Biochemist: What surface does this 64-residue minibinder cover on its target, a DNA transformation protein from Oryzomicrobium?

The target is: MPDDDLTWLLDRLAPLGRVSARRMFGSRGLYCDGVFFAIYSDGQLYLKADDGNRDDFTRLGLTPLTFQAPSGRVQVLPYYPLPDEAADDDGALWRWCRSAIAAGLRRGRPTPGQRGRHRTATADPT

The starting design is: SWGSERELRILLFFFDMALAYEQNTGLEPGTPDYAEAKEMHEIFHKNFTKEQLEELRRIAEKMQ

Here is the predicted structure of the unmutated complex.
């Protein structure tokens, strides 16, 4: 069943809080207590990042989701793949997901450096 | 091309958030849902052309 792995994932994430999913376009957005923190697509989990947790991902050599529009520039979304250490380790999975949830919560509050001059995406005209 | 089908489906998920912000539908300022939709709207409009956004809208309609 296409949803068997998502059901398993949601069960494993239950200690985080009230975790739910919204399906659209074949992807699933994940929410914890109403806070969007991740997207799950084709067995891959991508976690919300911001200035507060980005370095944890980049230290591991991970890069964010990117898309290339036709004839356009590469566009970046601030979501990183779940680190490999979390694949077989529920504690790591919860730590990384809590990091993403915290990023989602920070988005609803004023944060230092929220001025818009720094690109959270890597799109840069040249 | 918009990348792989998986990449496109992920992009469309986030584009739908941007549309919800643009349409001002039921989002309450000061909540995480509002903030996320606003961020997506800003990302899409800052980084995609008007023509690309129109193309994404057409694709989303066909793929829903």
């Amino acid at each position: 069943m296409p949803d068997d792995d998502l059901t398993w994932l949601l069960d494993r994430l239950a200690p985080l809080g009230r975790v739910s999913a919204r399906r659209m376009f074949g992807s699933r957005g994940l929410y914890c207590d109403g806070v969007f923190f991740a997207i799950y697509s084709d067995g891959q989990l991508y976690l919300k990042a911001d200035d507060g947790n980005r370095d944890d991902f980049t230290r591991l050599g991970l890069t964010p989701l990117t898309f290339q529009a036709p004839s356009g520039r590469v566009q970046v979304l601030p979501y990183y793949p779940l680190p490999d250490e979390a694949a077989d380790d529920d504690g790591a999975l919860w730590r990384w997901c809590r990091s993403a949830i915290a990023a989602g919560l920070r988005r609803g509050r004023p944060t230092p450096g929220q001025r818009g001059r720094h690109r959270t995406a890597t799109a840069d005209p040249t | 091309s918009w990348g792989s089908e998986r990449e496109l489906r992920i992009l469309l998920f986030f584009f739908d958030m941007a549309l919800a912000y643009e349409q001002n539908t039921g989002l309450e300022p000061g909540t995480p849902d509002y903030a996320e939709a606003k961020e997506m709207h800003e990302i899409f409009h800052k980084n995609f052309t008007k023509e690309q956004l129109e193309e994404l809208r057409r694709i989303a309609e066909k793929m829903q």

Structural biologist: Mostly strands and their adjoining loops. The binder's first helix lies across the target's hydrophobic Met24, Phe25, Phe36, Ile39 and Phe67, while its second reaches the target's Lys48 and Arg107. Structures and outcomes alike are computed, with each verdict resting on how a prediction model rates the interface rather than on an experiment.

Biochemist: In the second helix, Glu39 forms a salt bridge with the target's Arg107. What does Glu39Leu do?

Structural biologist: The mutant scores level with the start, so glutamate stays. Leucine loses the bridge but still rests against that arginine, suggesting the charge pairing is dispensable.

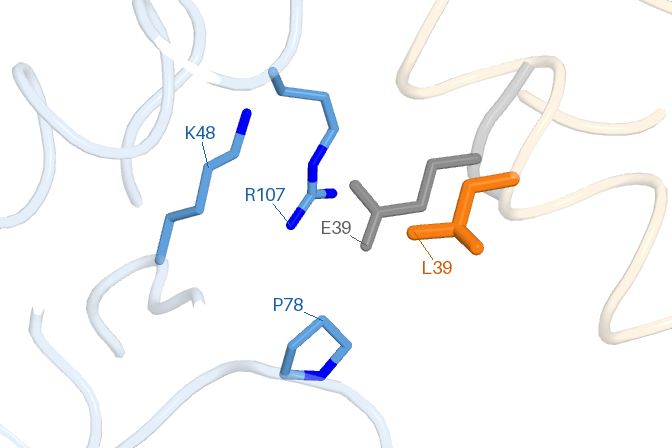
Glu39Leu, with the old side chain gray, the new one orange, and the target's Lys48, Pro78 and Arg107 blue. Here and below, any dashes link polar atoms that lie close in one sampled model; the text goes by what most predictions agree on, which may be fewer bonds.

Biochemist: Asp33, in the same helix, just grazes the target's Tyr31 and Gly34. What about Asp33Asn?

Structural biologist: It is more likely to bind, by the model, and becomes the best design so far. Asparagine hydrogen-bonds to the target's backbone at Gly34 and Phe36. Its amide can donate hydrogen bonds, unlike a charged aspartate, which probably explains the gain.

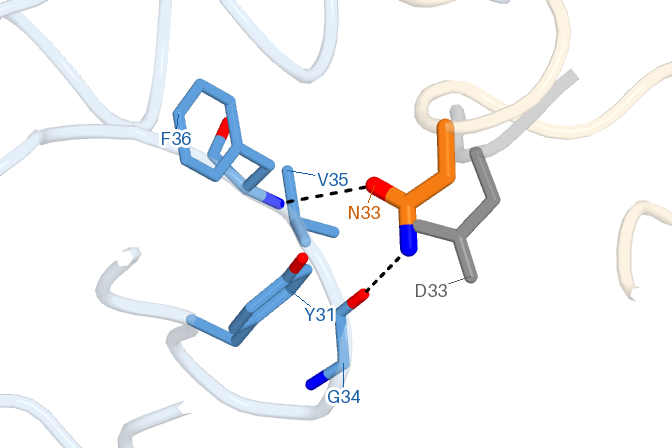
Asp33Asn beside the target's Tyr31, Gly34, Val35 and Phe36.

Biochemist: And Lys46Glu, farther along, where lysine has no lasting contact with the target?

Structural biologist: There is no real change from the best design so far. Glutamate finds no partner either and is not kept.

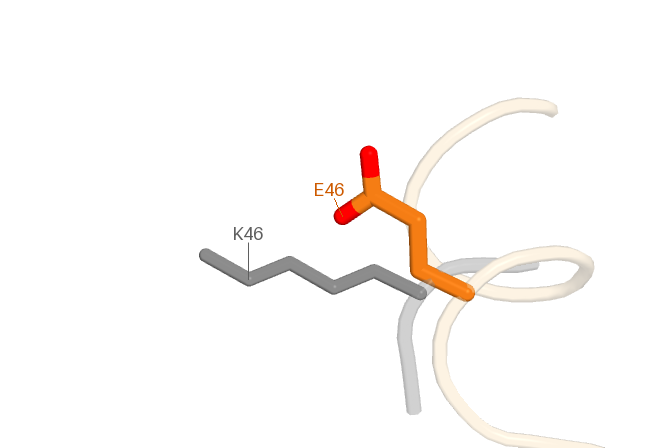
Lys46Glu, with no target residue near enough to draw.

Biochemist: Ile43, also in the second helix, leans on the target's Leu77. How does Ile43Val fare?

Structural biologist: About equally, so isoleucine remains. Valine meets the target's Phe67 and Gln75 instead, perhaps an even trade.

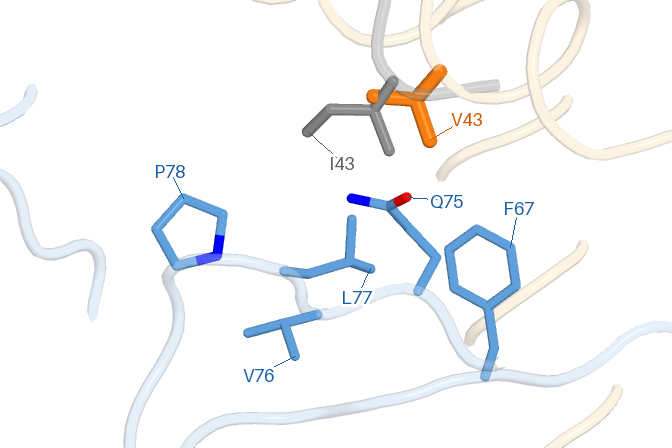
Ile43Val with the target's Phe67, Gln75 and Leu77.

Biochemist: In the first helix, Phe14 nestles among the target's Phe36, Ile39, Leu77 and Tyr79. What happens with Phe14His?

Structural biologist: It scores far below the best design so far and is dropped. Of those target partners, histidine retains only Tyr79. Its smaller, more polar ring probably suits this greasy patch poorly.

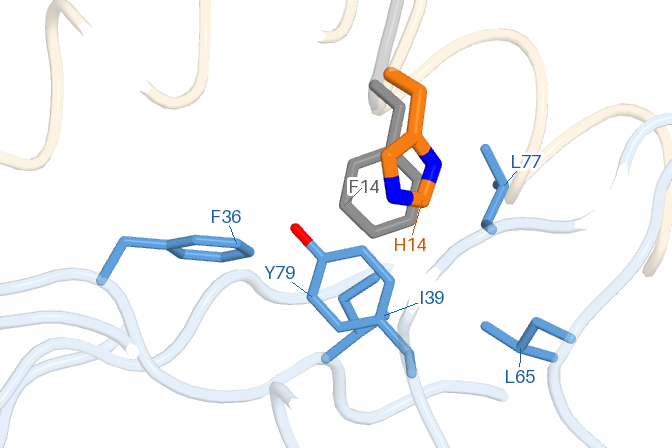
Phe14His among the target's Phe36, Ile39, Leu77 and Tyr79.

Biochemist: Earlier in that helix, Arg6 forms a salt bridge with the target's Asp42 and a hydrogen bond with its Tyr46. The binder's Arg9 lies against the target's Phe25 and bonds to its backbone. What about Arg6Thr + Arg9Val?

Structural biologist: The pair makes little difference, and both arginines stay. Threonine hydrogen-bonds to the target's Asp42, while valine touches its Phe25 and makes a backbone hydrogen bond with its Ser27. These contacts may compensate for those lost.

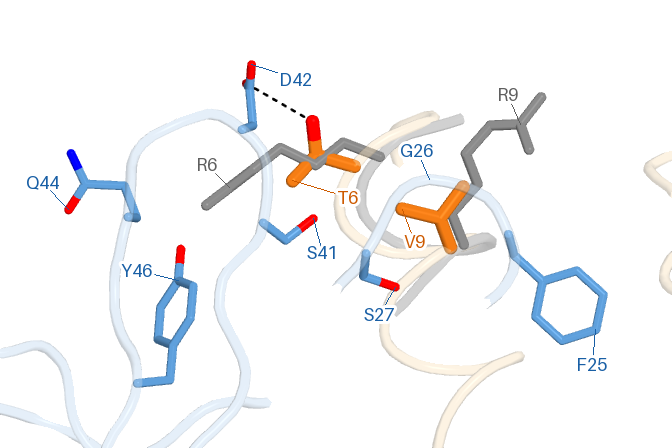
Arg6Thr + Arg9Val near the target's Phe25, Ser27, Asp42 and Tyr46.

Biochemist: Still in the first helix, Glu7 lacks a consistent partner, while Phe13 covers the target's Met24, Gly29, Phe36 and Ile39. How does Glu7Arg + Phe13Trp compare?

Structural biologist: By the model, it is about as likely to bind, and neither mutation is kept. Arginine reaches the target's Phe67 and the backbone of its Thr66. Tryptophan holds the old contacts and adds the target's Arg22 and Arg23, so there seems to be room for a larger ring.

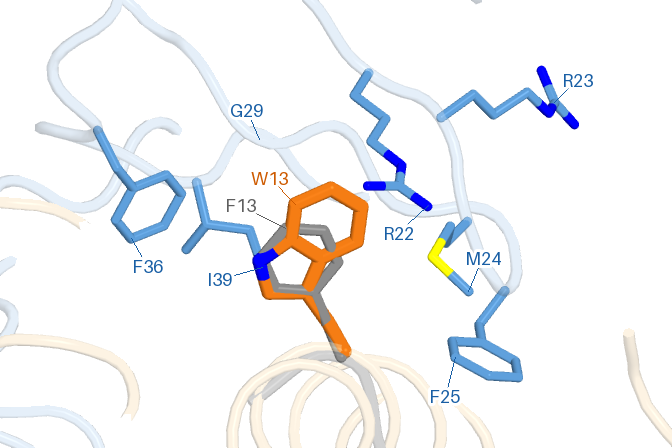
Phe13Trp with the target's Arg22, Arg23, Met24, Phe36 and Ile39.

Biochemist: Met40, in the second helix, rests on the target's Leu77. What does Met40Ile change?

Structural biologist: Little in the score, so methionine stays. Isoleucine only brushes the target's Leu77 and Tyr79, suggesting that close packing here is not essential.

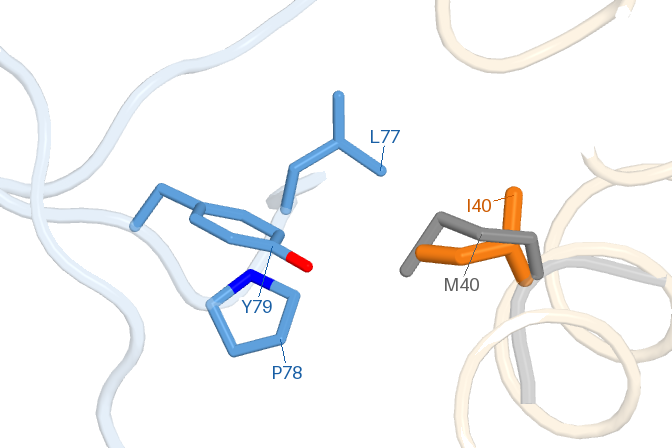
Met40Ile beside the target's Leu77, Pro78 and Tyr79.

Biochemist: And nearby Glu42Ala, where glutamate has no regular partner on the target?

Structural biologist: That is a tie and is set aside. Alanine also stays clear of the target, as expected outside the interface.

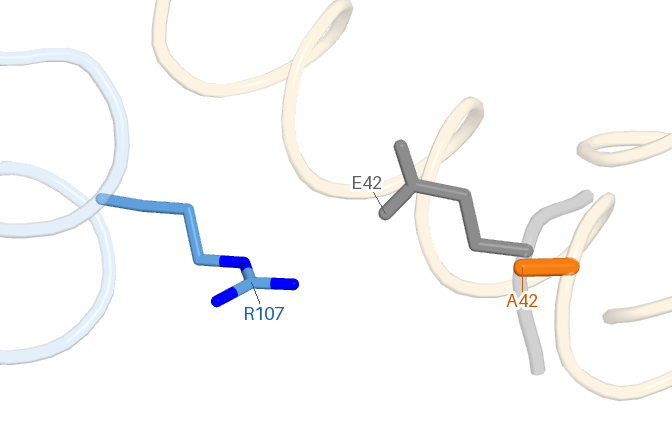
Glu42Ala with the target's Arg107.

Biochemist: Back to the binder's Arg9 and its bond to the target's Phe25 backbone. What about Arg9Lys?

Structural biologist: It scores much the same, leaving arginine in place. Lysine gives up that bond but touches the target's Phe25 and Gly26 and forms a salt bridge with its Asp42, plausibly balancing the loss.

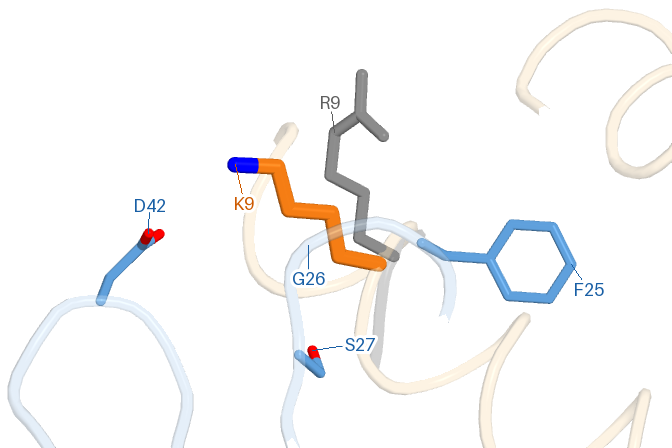
Arg9Lys near the target's Phe25, Gly26 and Asp42.

Biochemist: Ala35, in the second helix, sits against the target's Arg107. How does Ala35Leu do?

Structural biologist: Neither noticeably above nor below, so alanine remains. Leucine meets the same arginine, and its extra bulk apparently adds little.

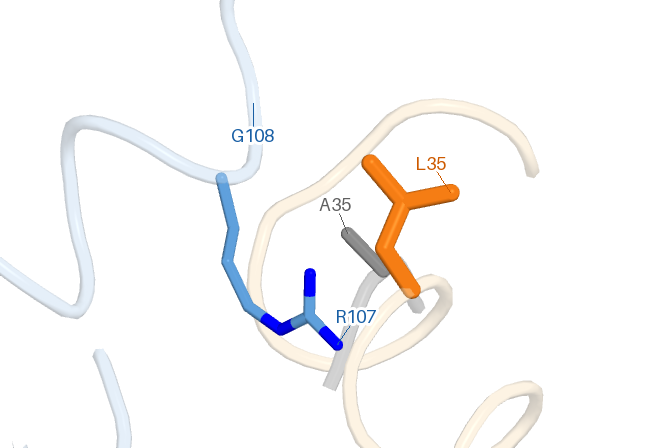
Ala35Leu beside the target's Arg107 and Gly108.

Biochemist: Phe13Met + Met63Ser replaces the ring over the target's Met24, Gly29, Phe36 and Ile39, plus a third-helix methionine that skims its Phe25. What is the result?

Structural biologist: This mutant is less likely to bind, by the model, and is discarded. Serine contacts the target's Phe25, while the new methionine keeps only its Met24 and Ile39. The binder's Trp2, Arg9 and Ile10 also lose contacts. Looser packing may be responsible, but neither mutation can be blamed alone.

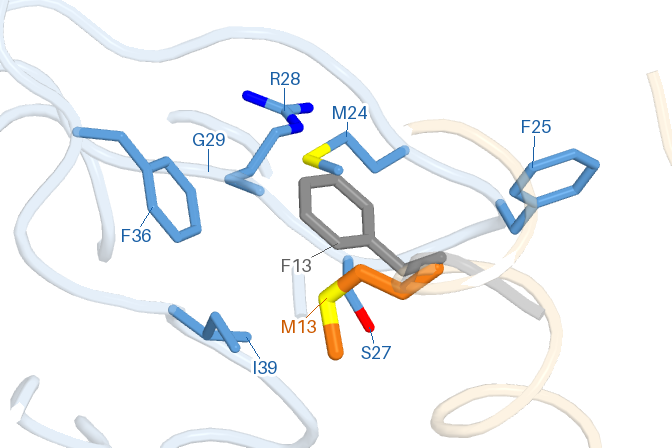
Phe13Met among the target's Met24, Gly29, Phe36 and Ile39.

Biochemist: What if that same ring is the only thing replaced, with Phe13Leu?

Structural biologist: The score holds about steady, and phenylalanine stays. Leucine likewise keeps just the target's Met24 and Ile39. An aromatic ring therefore seems optional, and this position's lost contacts alone don't explain the previous result.

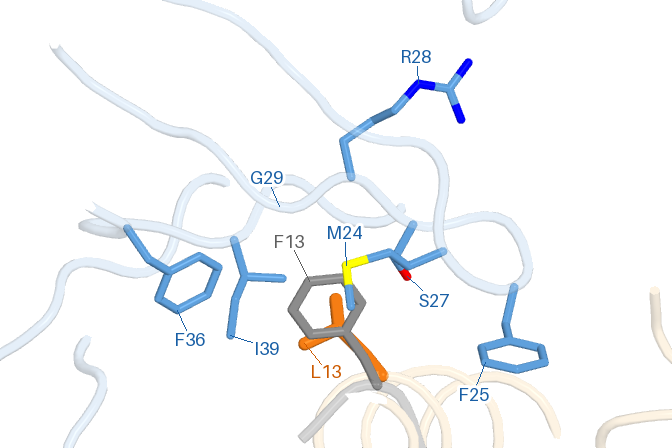
Phe13Leu among the target's Met24, Gly29, Phe36 and Ile39.

Biochemist: The second helix's Glu36 makes a salt bridge with the target's Lys48 and a hydrogen bond with its Tyr79. The third helix's Ala60 touches the target's Phe25. What about Glu36Phe + Ala60Gln?

Structural biologist: It scores below the best design so far and is dropped. Glutamine preserves alanine's contact, but the new phenylalanine trades its polar partners for the target's Phe36. The binder's Asn33 also loses its bond to that residue's backbone. Those polar losses could explain the decline, though the mutations are not separated.

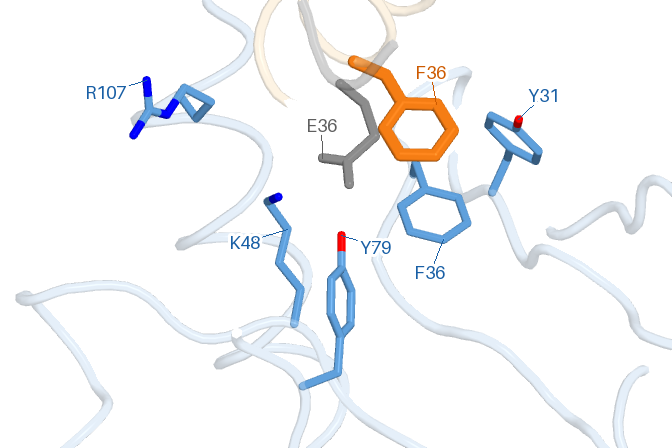
Glu36Phe with the target's Phe36, Lys48 and Tyr79.

Biochemist: Ile10, in the first helix, contacts the target's Ile39 and Ser41, and the binder's Met40 still meets the target's Leu77. How does Ile10Val + Met40Gln fare?

Structural biologist: The model rates it less likely to bind, so both originals stay. Valine retains only the target's Ile39, and glutamine hardly reaches its Leu77. Reduced hydrophobic contact at either position, or both, may be the cost.

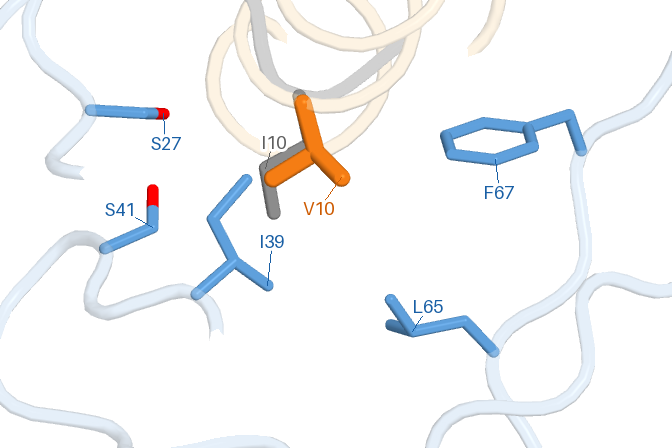
Ile10Val near the target's Ile39, Ser41 and Phe67.

Biochemist: Asp16, in the first helix, pairs with the target's Arg22 and lies against its Met24 and Phe25. Asn47, in the second, hydrogen-bonds to the target's Gln75. What does Asp16Ser + Asn47Ser do?

Structural biologist: It scores above the best design so far and takes its place. The binder's Ser47 preserves the hydrogen bond, Ser16 loses the salt bridge and almost all contact, and Phe13 gains the target's Ser27 and Arg28. Removing a charge beside hydrophobic residues might help, but either mutation could be responsible.

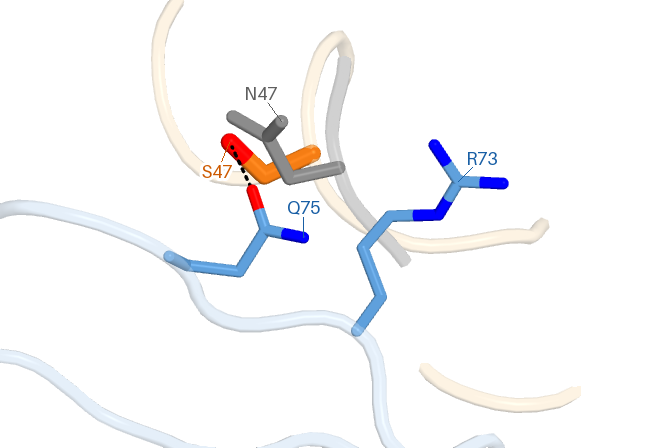
Asn47Ser beside the target's Arg73 and Gln75.

Biochemist: On that background, Phe14Arg + Glu42Gln changes the ring amid the target's Phe36, Ile39, Leu77 and Tyr79, along with the unpartnered glutamate. What happens?

Structural biologist: Binding becomes far less likely, by the model, and the pair is rejected. Glutamine stays off the target. Arginine touches the target's Phe36 and hydrogen-bonds to its Tyr79, but loses its Ile39 and Leu77. A charge in this hydrophobic patch is the likelier cause, given the histidine result.

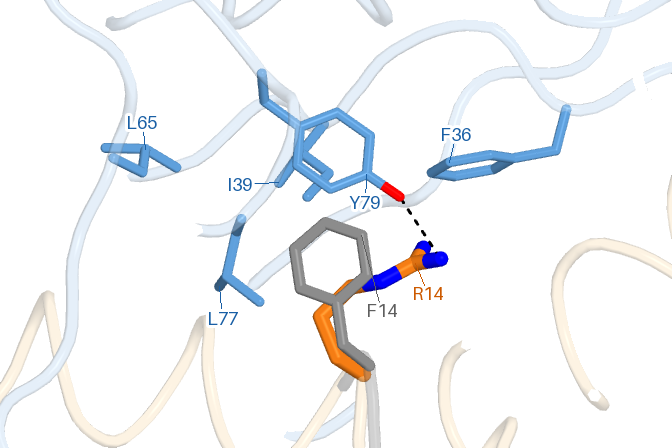
Phe14Arg among the target's Phe36, Ile39, Leu77 and Tyr79.

Biochemist: The binder's Lys46 still has no stable partner. How does Lys46Glu do on this background?

Structural biologist: Again it scores about even and is not adopted. It now makes a backbone hydrogen bond with the target's Arg73, with no evident benefit.

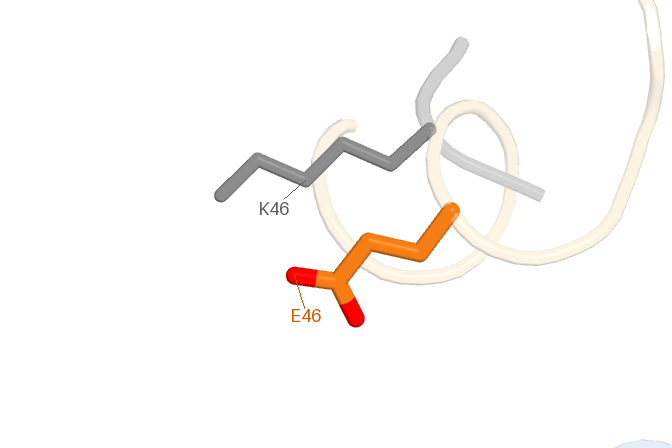
Lys46Glu, with no target residue within drawing range.

Biochemist: The binder's Glu36 now touches the target's Phe36, besides bonding to its Lys48 and Tyr79. What about Glu36Ser?

Structural biologist: This mutant scores above the best design so far and is kept. Serine makes just a hydrogen bond to the target's Lys48, so the contacts don't readily explain the gain. Perhaps a small polar group fits more comfortably than glutamate or phenylalanine.

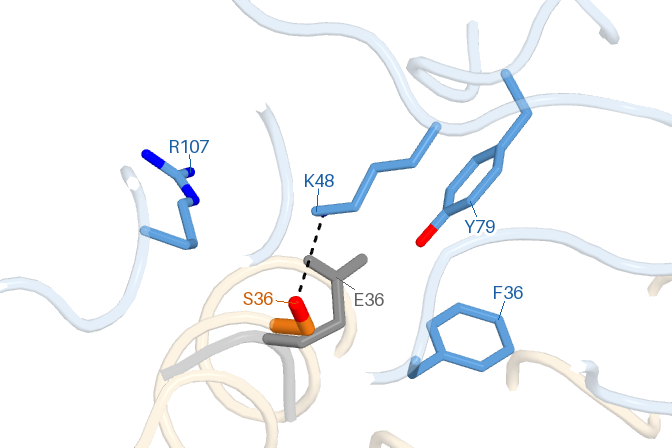
Glu36Ser with the target's Phe36, Lys48 and Tyr79.

Biochemist: Which design is best overall?

Structural biologist: The one carrying Asp16Ser + Asp33Asn + Glu36Ser + Asn47Ser. It scores far above the start, with a confidently predicted interface.

Its sequence is: SWGSERELRILLFFFSMALAYEQNTGLEPGTPNYASAKEMHEIFHKSFTKEQLEELRRIAEKMQ

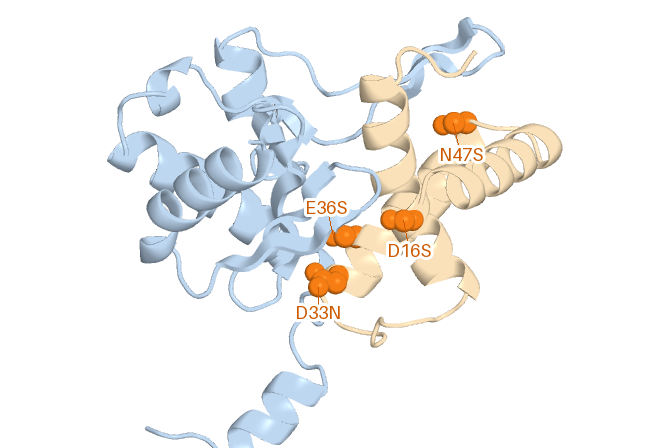
The final complex, with the target pale blue, the binder pale orange, and side chains that differ from the start as orange spheres.

Biochemist: So what does this target want from a binder?

Structural biologist: The predictions favor a hydrophobic face on the first helix, above all Phe14 against the target's Ile39, Leu77 and Tyr79. Binder position 13 accepts phenylalanine, leucine or, in a double mutant, tryptophan. On the second helix, they favor neutral polar side chains: Asn33 for the target's backbone and a small Ser36 for its Lys48. Serines at binder positions 16 and 47 help when introduced together, while positions 42 and 46 appear to matter little.

Chiefly, the predictions argue against histidine or arginine at binder position 14. They also disfavor Phe13Met + Met63Ser, Glu36Phe + Ala60Gln and Ile10Val + Met40Gln, each as a pair. Overall, they seem to reward hydrophobic fit and well-placed hydrogen bonds more than salt bridges.